Reading a nanobody interface on SsrA-binding protein

The surface this nanobody covers on bacterial SsrA-binding protein is mostly beta strand, mixing greasy and charged side chains, with a helix and the N-terminal tail alongside. We have no binding measurements: every structure and effect here comes from a prediction model.

Target sequence: MSSLAENKKAHFDYEILEIFEAGLVLEGHEVKSIKSGKSSIQGAYAIIRGNEAYVLGMHVPPYQTANTPHNYDPDRTRKLLLTKKEISYLTGKTAEKGLTLVPLQVYTKHGLCKLSLGLGKGKKTTDKRQTIKARESKRSVDRTLKGNIPE

Starting nanobody: EVQLVESGGGLVQAGDSLRLSCTASGRILAYASVAWFRQAPGKEREFVSVINRSDGSTDYADSVRGRFSISADSAKNTVYLQMNSLKPEDTAVYYCAVSRLYLDAATVQRSRFDHWGQGTQVTVSS

Here is the predicted structure of the unmutated complex.
Amino acid sequence: MSSLAENKKAHFDYEILEIFEAGLVLEGHEVKSIKSGKSSIQGAYAIIRGNEAYVLGMHVPPYQTANTPHNYDPDRTRKLLLTKKEISYLTGKTAEKGLTLVPLQVYTKHGLCKLSLGLGKGKKTTDKRQTIKARESKRSVDRTLKGNIPE
Amino acid sequence: EVQLVESGGGLVQAGDSLRLSCTASGRILAYASVAWFRQAPGKEREFVSVINRSDGSTDYADSVRGRFSISADSAKNTVYLQMNSLKPEDTAVYYCAVSRLYLDAATVQRSRFDHWGQGTQVTVSS
Repeated sequence: MSSLAENKKAHFDYEILEIFEAGLVLEGHEVKSIKSGKSSIQGAYAIIRGNEAYVLGMHVPPYQTANTPHNYDPDRTRKLLLTKKEISYLTGKTAEKGLTLVPLQVYTKHGLCKLSLGLGKGKKTTDKRQTIKARESKRSVDRTLKGNIPE
Repeated sequence: EVQLVESGGGLVQAGDSLRLSCTASGRILAYASVAWFRQAPGKEREFVSVINRSDGSTDYADSVRGRFSISADSAKNTVYLQMNSLKPEDTAVYYCAVSRLYLDAATVQRSRFDHWGQGTQVTVSS
């Protein structure tokens, strides 16, 4: 089974313009958890900072308590693997107003976990709640980056 | 805002080969996979084959595995279905469709396909 998680709400919230495939930098116990089908990308988003890509809000629960680091954060920021060309392109695109990089699907290829990313535009038909949520998500991303970027 | 056009259907005899084409125009980069489906009169539409854009990986329905081959020419924005050793039960209207998801035969039946072509008729006589 190749498809492990989907972000179905993303297609409601965004007009997806282009799709990219990213690798995920994961620890061994996280790979096992994801492959068991337990991960979630609902509400997750991706960012480009310092010529690197990250996903925030991806949830990966512990696979087995005994084999999970004591201070493991299931919602930790995770580094994404994209080509240098893709990073450069997406840096420019995500700097444009109204464009967001949203995870769409977690799947496997040859045993490796992959994350598809949609470059999406917020839909024109909005209510106050959807508009406020998009602005609050952007502010949360900026705060998270200052505190959570892996070194 | 993607447009899909199938071509290459026709009337052939059992044992013959036929190649279908699905040509896409518009915002094709917004989709991760292309699939072929078919529908015979009075029957439900069924999955035939899928190809994923990211790596060219393919999968097939069991009824066509070994006889049909799906491929892509990204320069022409075209996906092909090579159908060999055709049987009368392959008679159907063949449709191509696009999905935003990376798919295989196990996931394709539960997946949403955003756009469909108009279809091309394949008729295999005994």

Numbering runs sequentially along each chain, without an antibody scheme. Each design mutates the best design so far, initially the starting nanobody.

Design 1. Q: Do L29F, A30R, L101I and R112Q enhance predicted affinity? A: No, it is greatly diminished, and the model cannot place the binder reliably. In CDR1, L29 had packed against target E18 and shared a backbone hydrogen bond with target I19, while A30 touched target L17. In CDR3, L101 lay against target E6 and Q105, and R112 had no stable partner. Bulkier CDR1 residues may crowd the strand, but no mutation is isolated.

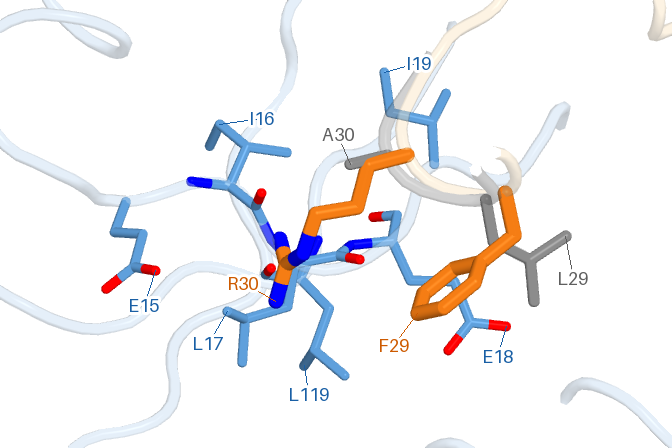
A30R and L29F overlaid on the earlier pose near target L17, E18 and I19, with old side chains gray, new ones orange and target residues blue. Each close-up shows one of several predicted models, with close polar atoms joined by dashes; some don't hold up in repeat predictions, and the text doesn't count them.

Design 2. Q: Is the L29S, Y102P variant a stronger or weaker predicted binder? A: Much weaker, with no dependable pose. Y102, in CDR3, had rested on target Y107 and K109 and made a backbone hydrogen bond to target Q105. Proline removes the aromatic ring and constrains the backbone, while serine shrinks the side chain covering target E18. Either could matter.

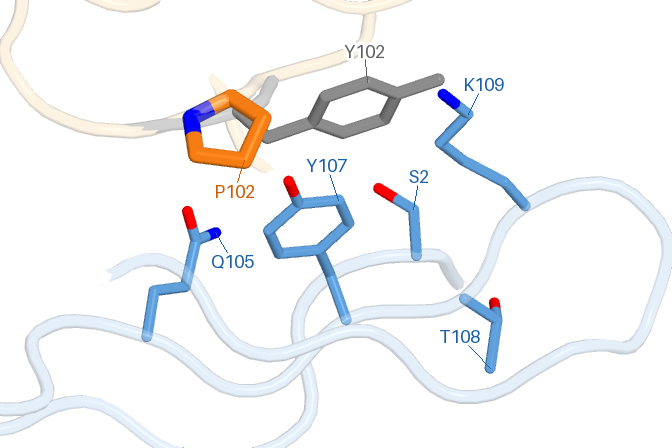
Y102P overlaid on the earlier pose near target Q105, Y107 and K109.

Design 3. Q: Is V34T predicted to strengthen or weaken binding? A: Neither; it stays about the same. The two similarly shaped residues make no lasting target contact from this CDR1 position, and valine is kept.

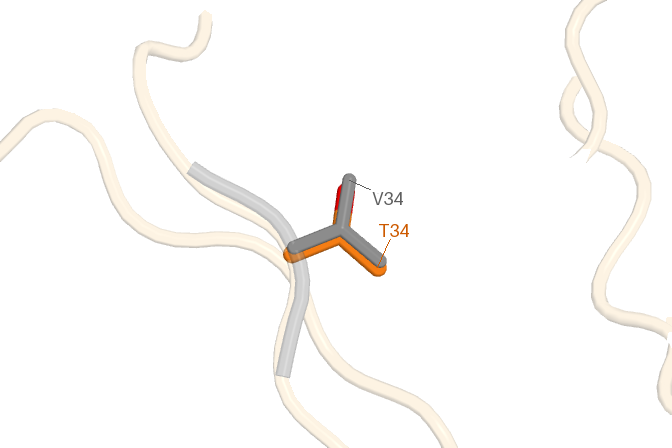
V34T, with no target residue close enough to draw.

Design 4. Q: Do A30Y and L101K damage predicted binding? A: They do, severely, and the placement becomes uncertain. Tyrosine may be too large where A30 met target L17. Lysine could in principle pair with target E6, but gives up leucine's compact packing there.

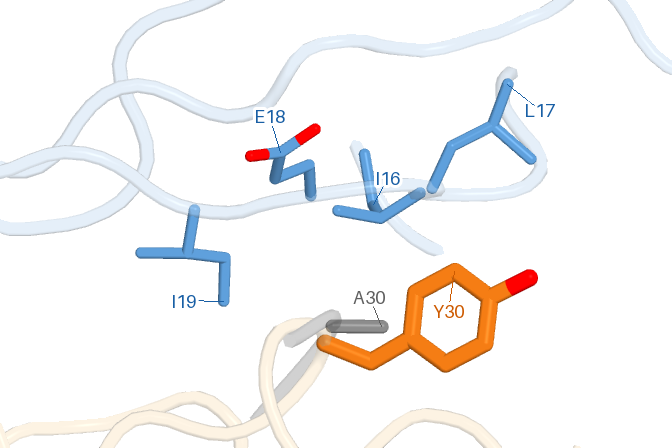
A30Y overlaid on the earlier pose near target L17, E18 and I19.

Design 5. Q: Which is predicted to bind more tightly, the Y31R, D55Y variant or the best design so far? A: The best design so far, by a wide margin; the variant has no clear pose. Y31 in CDR1 only grazed target I19, but D55 in CDR2 formed a salt bridge with target K109. Losing that charge pair is a plausible cost, though the new arginine may contribute.

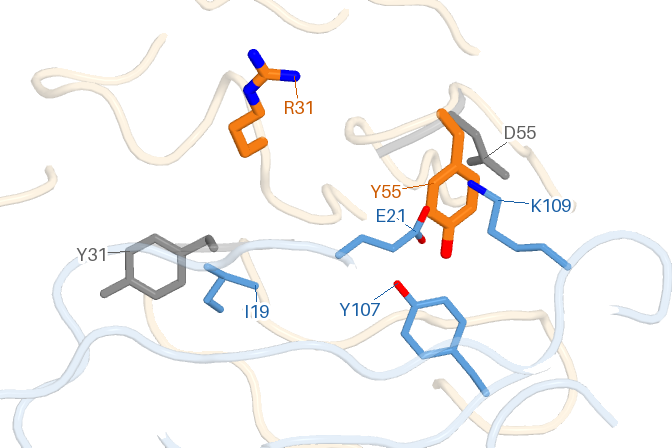
D55Y and Y31R overlaid on the earlier pose near target I19, E21 and K109.

Design 6. Q: With L101T and R112G, is predicted binding increased, decreased or unchanged? A: Sharply decreased, with no trustworthy pose. Threonine offers target E6 and Q105 less surface than leucine did. R112 had no regular contact, but glycine could loosen CDR3.

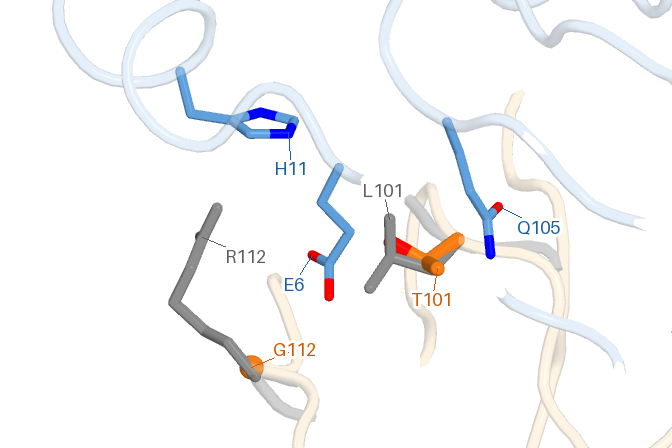
L101T and R112G overlaid on the earlier pose near target E6, H11 and Q105.

Design 7. Q: Does S54A enhance predicted affinity? A: No, it is diminished, and the pose is uncertain. This CDR2 serine hydrogen-bonded to target E21. Alanine lacks the hydroxyl, suggesting that a polar group helps beside that glutamate.

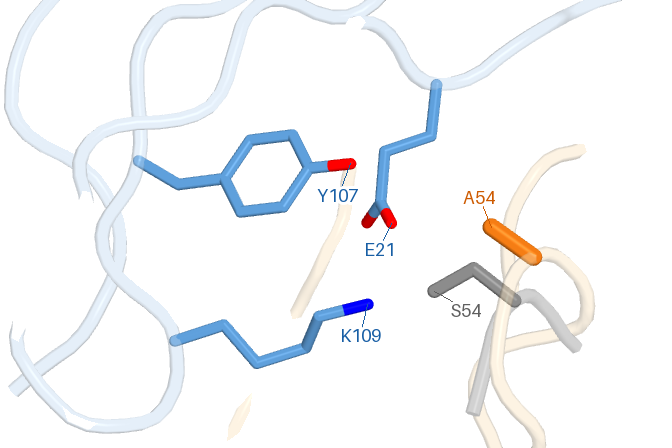
S54A near target E21, Y107 and K109.

Design 8. Q: Do R27E, Y102L, L103H and D104G make a stronger or weaker predicted binder? A: Far weaker, and the model settles on no pose. R27 in CDR1 had formed a salt bridge with target E15, which glutamate would probably repel. Position 102 also loses its ring. L103 had no consistent partner, and D104 only brushed target M1 and S2. The blame cannot be divided.

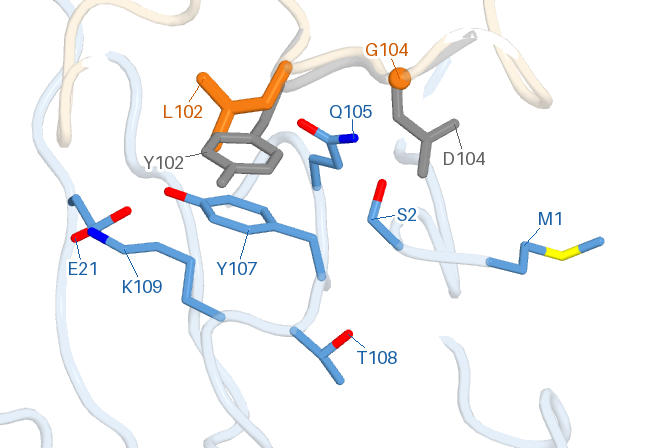
Y102L and D104G overlaid on the earlier pose near target M1, S2, Q105 and Y107.

Design 9. Q: Is L103A predicted to strengthen or weaken binding? A: Weaken it, leaving the placement in doubt. Contacts don't explain this, since L103 had no firm hold on the target. It may support the shape of CDR3.

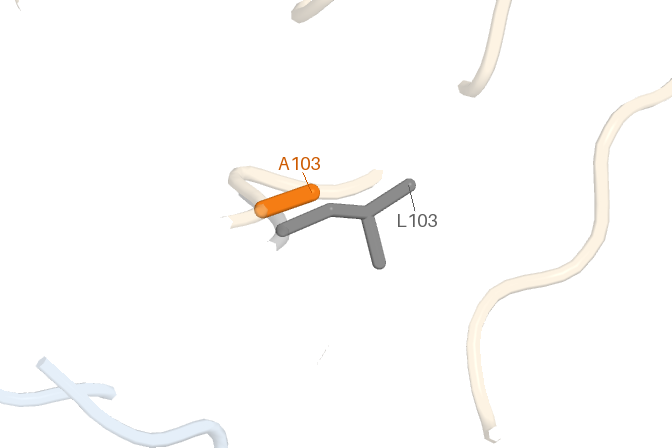
L103A, with no target residue within drawing range.

Design 10. Q: Does Y102D damage predicted binding? A: It does, badly, and no reliable pose emerges. Aspartate might seem a good partner for target K109, but it cannot cover target Y107 as tyrosine did. This single mutation suggests that ring packing matters more here than charge.

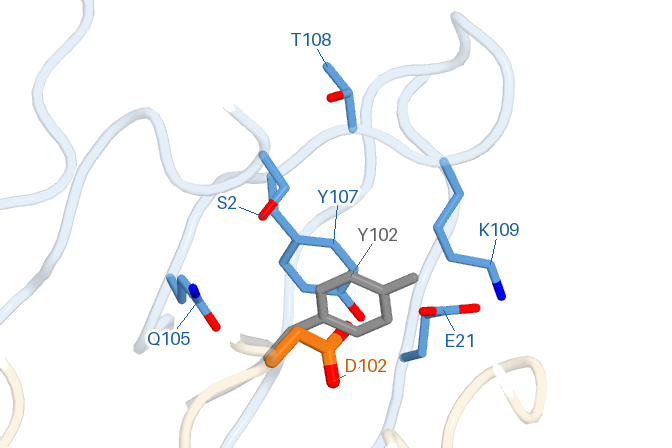
Y102D overlaid on the earlier pose near target Q105, Y107 and K109.

Design 11. Q: Which should bind more tightly in the model, the A106T variant or the best design so far? A: The A106T variant, so it is carried forward. Alanine had no persistent contact from this CDR3 position, whereas threonine just reaches target M1. It may help settle the target's tail, though so light a touch is a thin explanation.

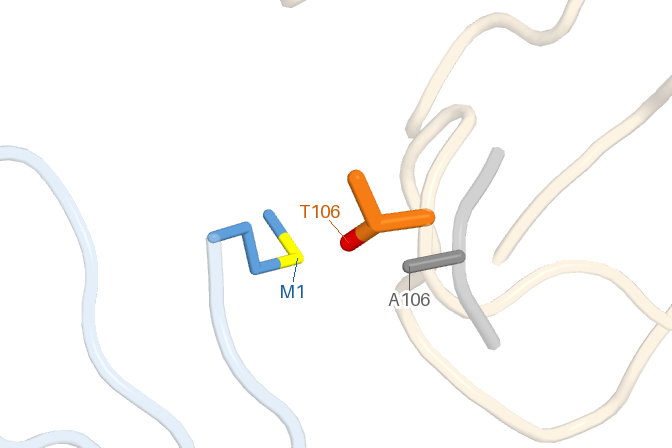
A106T beside target M1.

Design 12. Q: Do R27Y, S54Y, R100S and L101T increase predicted binding, decrease it or leave it unchanged? A: They decrease it greatly, with no convincing pose. All four sites were in contact: R27 with target E15 and L17, S54 with target E21, R100 with target H11, I16 and I19, and L101 with target E6 and Q105. Shortening two CDR3 neighbors could strip away packing, but this says little about any one mutation.

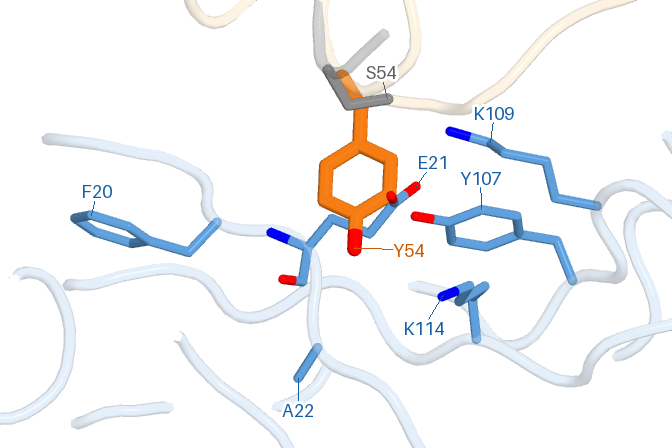
S54Y overlaid on the earlier pose near target F20, E21 and K109.

Design 13. Q: Does Y102P alone enhance predicted affinity? A: No, it falls steeply, and the binder has no settled position. Y102 had packed on target M1 and Y107, with its backbone bonded to target Q105. Proline is enough to do the harm, probably by removing the ring and distorting that backbone.

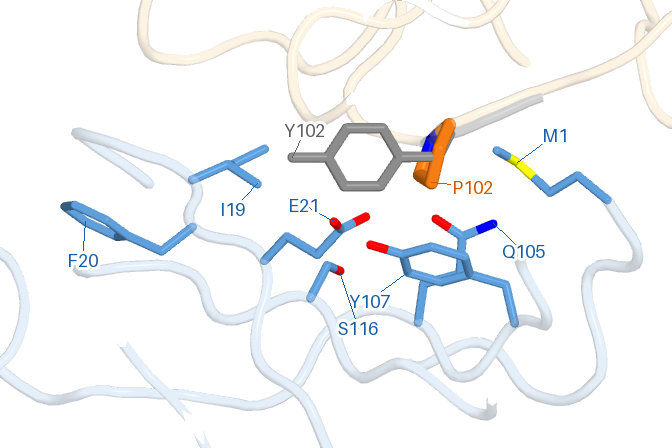
Y102P overlaid on the earlier pose near target M1, Q105 and Y107.

Design 14. Q: Is the R100Q, R112K variant a stronger or weaker predicted binder? A: Stronger, and both mutations join A106T. Q100 keeps arginine's hydrogen bond to target H11 and its packing on target H11, I16 and I19, so charge seems unnecessary there. K112 lacks the salt bridge to target E6 that R112 made in design 11, and S54 loses its hold on target E21. These contacts don't account for the gain.

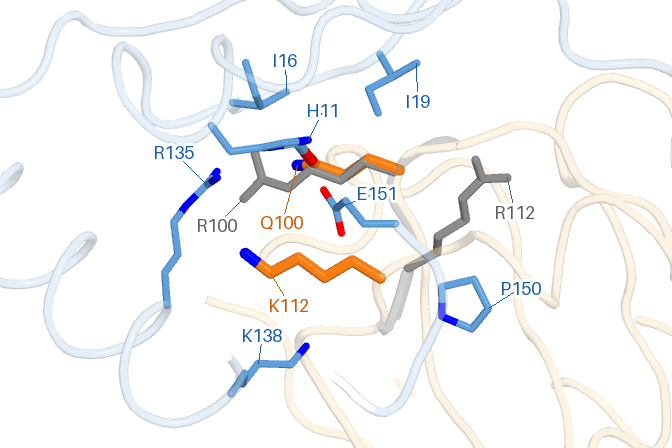
R100Q and R112K near target H11, I16 and I19, with the old binder overlaid on the new pose.

Design 15. Q: Are Y31W, A32N, T107R and S111T predicted to strengthen or weaken binding? A: Weaken it greatly, with no credible pose. Binder Y31 and A32 lightly touched target I19, binder T107 packed on target S3, and S111 had no stable contact. Larger side chains may not fit these margins, though no culprit is singled out.

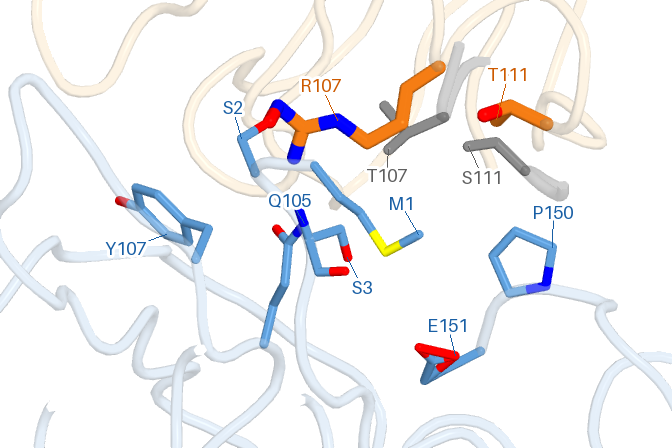
T107R and S111T near target M1, S2 and S3.

Design 16. Q: Do L29S and Y102I damage predicted binding? A: They do, heavily. S29 hydrogen-bonds to the backbone of target L17, replacing leucine's contacts with target E18 and I19. I102 keeps the backbone bond to target Q105 and packs on target M1 and Y107, but no longer K109. Binder Q100 also leaves target I19. The bond to Q105 apparently cannot offset these losses.

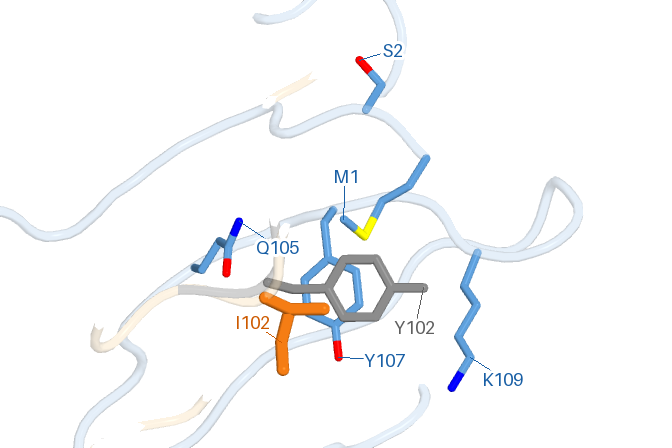
Y102I near target M1, Q105, Y107 and K109.

Design 17. Q: Which is predicted to bind more tightly, the R53F, S54Y, T58A, Y102F variant or the best design so far? A: The variant, which shifts its pose and is carried forward. S54 had only skimmed target E21 and K109; Y54 packs on target F20, E21 and E86, hydrogen-bonding to E86 and the E21 backbone. F102 keeps target Y107 and the Q105 bond, trading target K109 for I19 and S116. Positions 53 and 58 in CDR2 still have no lasting contact. Binder D104 and T107 gain packing on target M1, while L29 leaves target E18. R27 gives up its salt bridge and packing for a bond to the target L17 backbone. The rings at 54 and 102 plausibly help, but neither was tested alone.

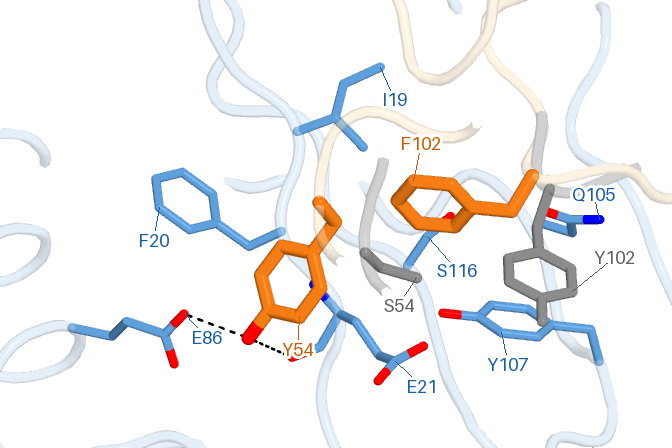
Y102F and S54Y among target I19, F20, E21, E86, Q105, Y107 and S116.

Design 17 is the best overall, carrying R53F, S54Y, T58A, R100Q, Y102F, A106T and R112K. Its predicted binding is far better than the start's, and its modelled interface is confident.

Final nanobody: EVQLVESGGGLVQAGDSLRLSCTASGRILAYASVAWFRQAPGKEREFVSVINFYDGSADYADSVRGRFSISADSAKNTVYLQMNSLKPEDTAVYYCAVSQLFLDATTVQRSKFDHWGQGTQVTVSS

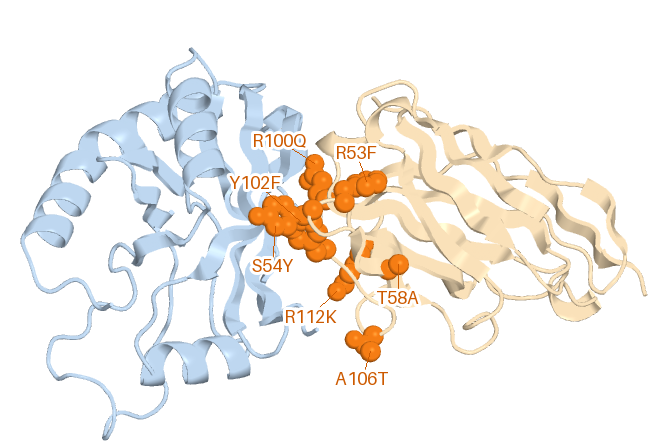
The final complex, with the target pale blue, the binder pale orange and side chains changed from the start as orange spheres.

So what does this target want? The predictions favor an aromatic ring at binder 102, lying on target Y107 with its backbone bonded to target Q105. They favor leucine at 101 against target E6 and Q105, although it was only ever changed alongside other residues. At 54, the favored design has a tyrosine, offering a ring to target F20 and a hydrogen bond to target E86.

Around that core, binder D55 and K112 form salt bridges with target K109 and E6 in the final model, while R27 and the small A32 meet target L17 and I19. Modest polar residues, binder D104, T106 and T107, hold the target's N-terminal tail.

The predictions disfavor proline or aspartate at 102 and alanine at 54 or 103. Combinations that altered positions 29 to 32 also fared poorly, so CDR1 deserves caution.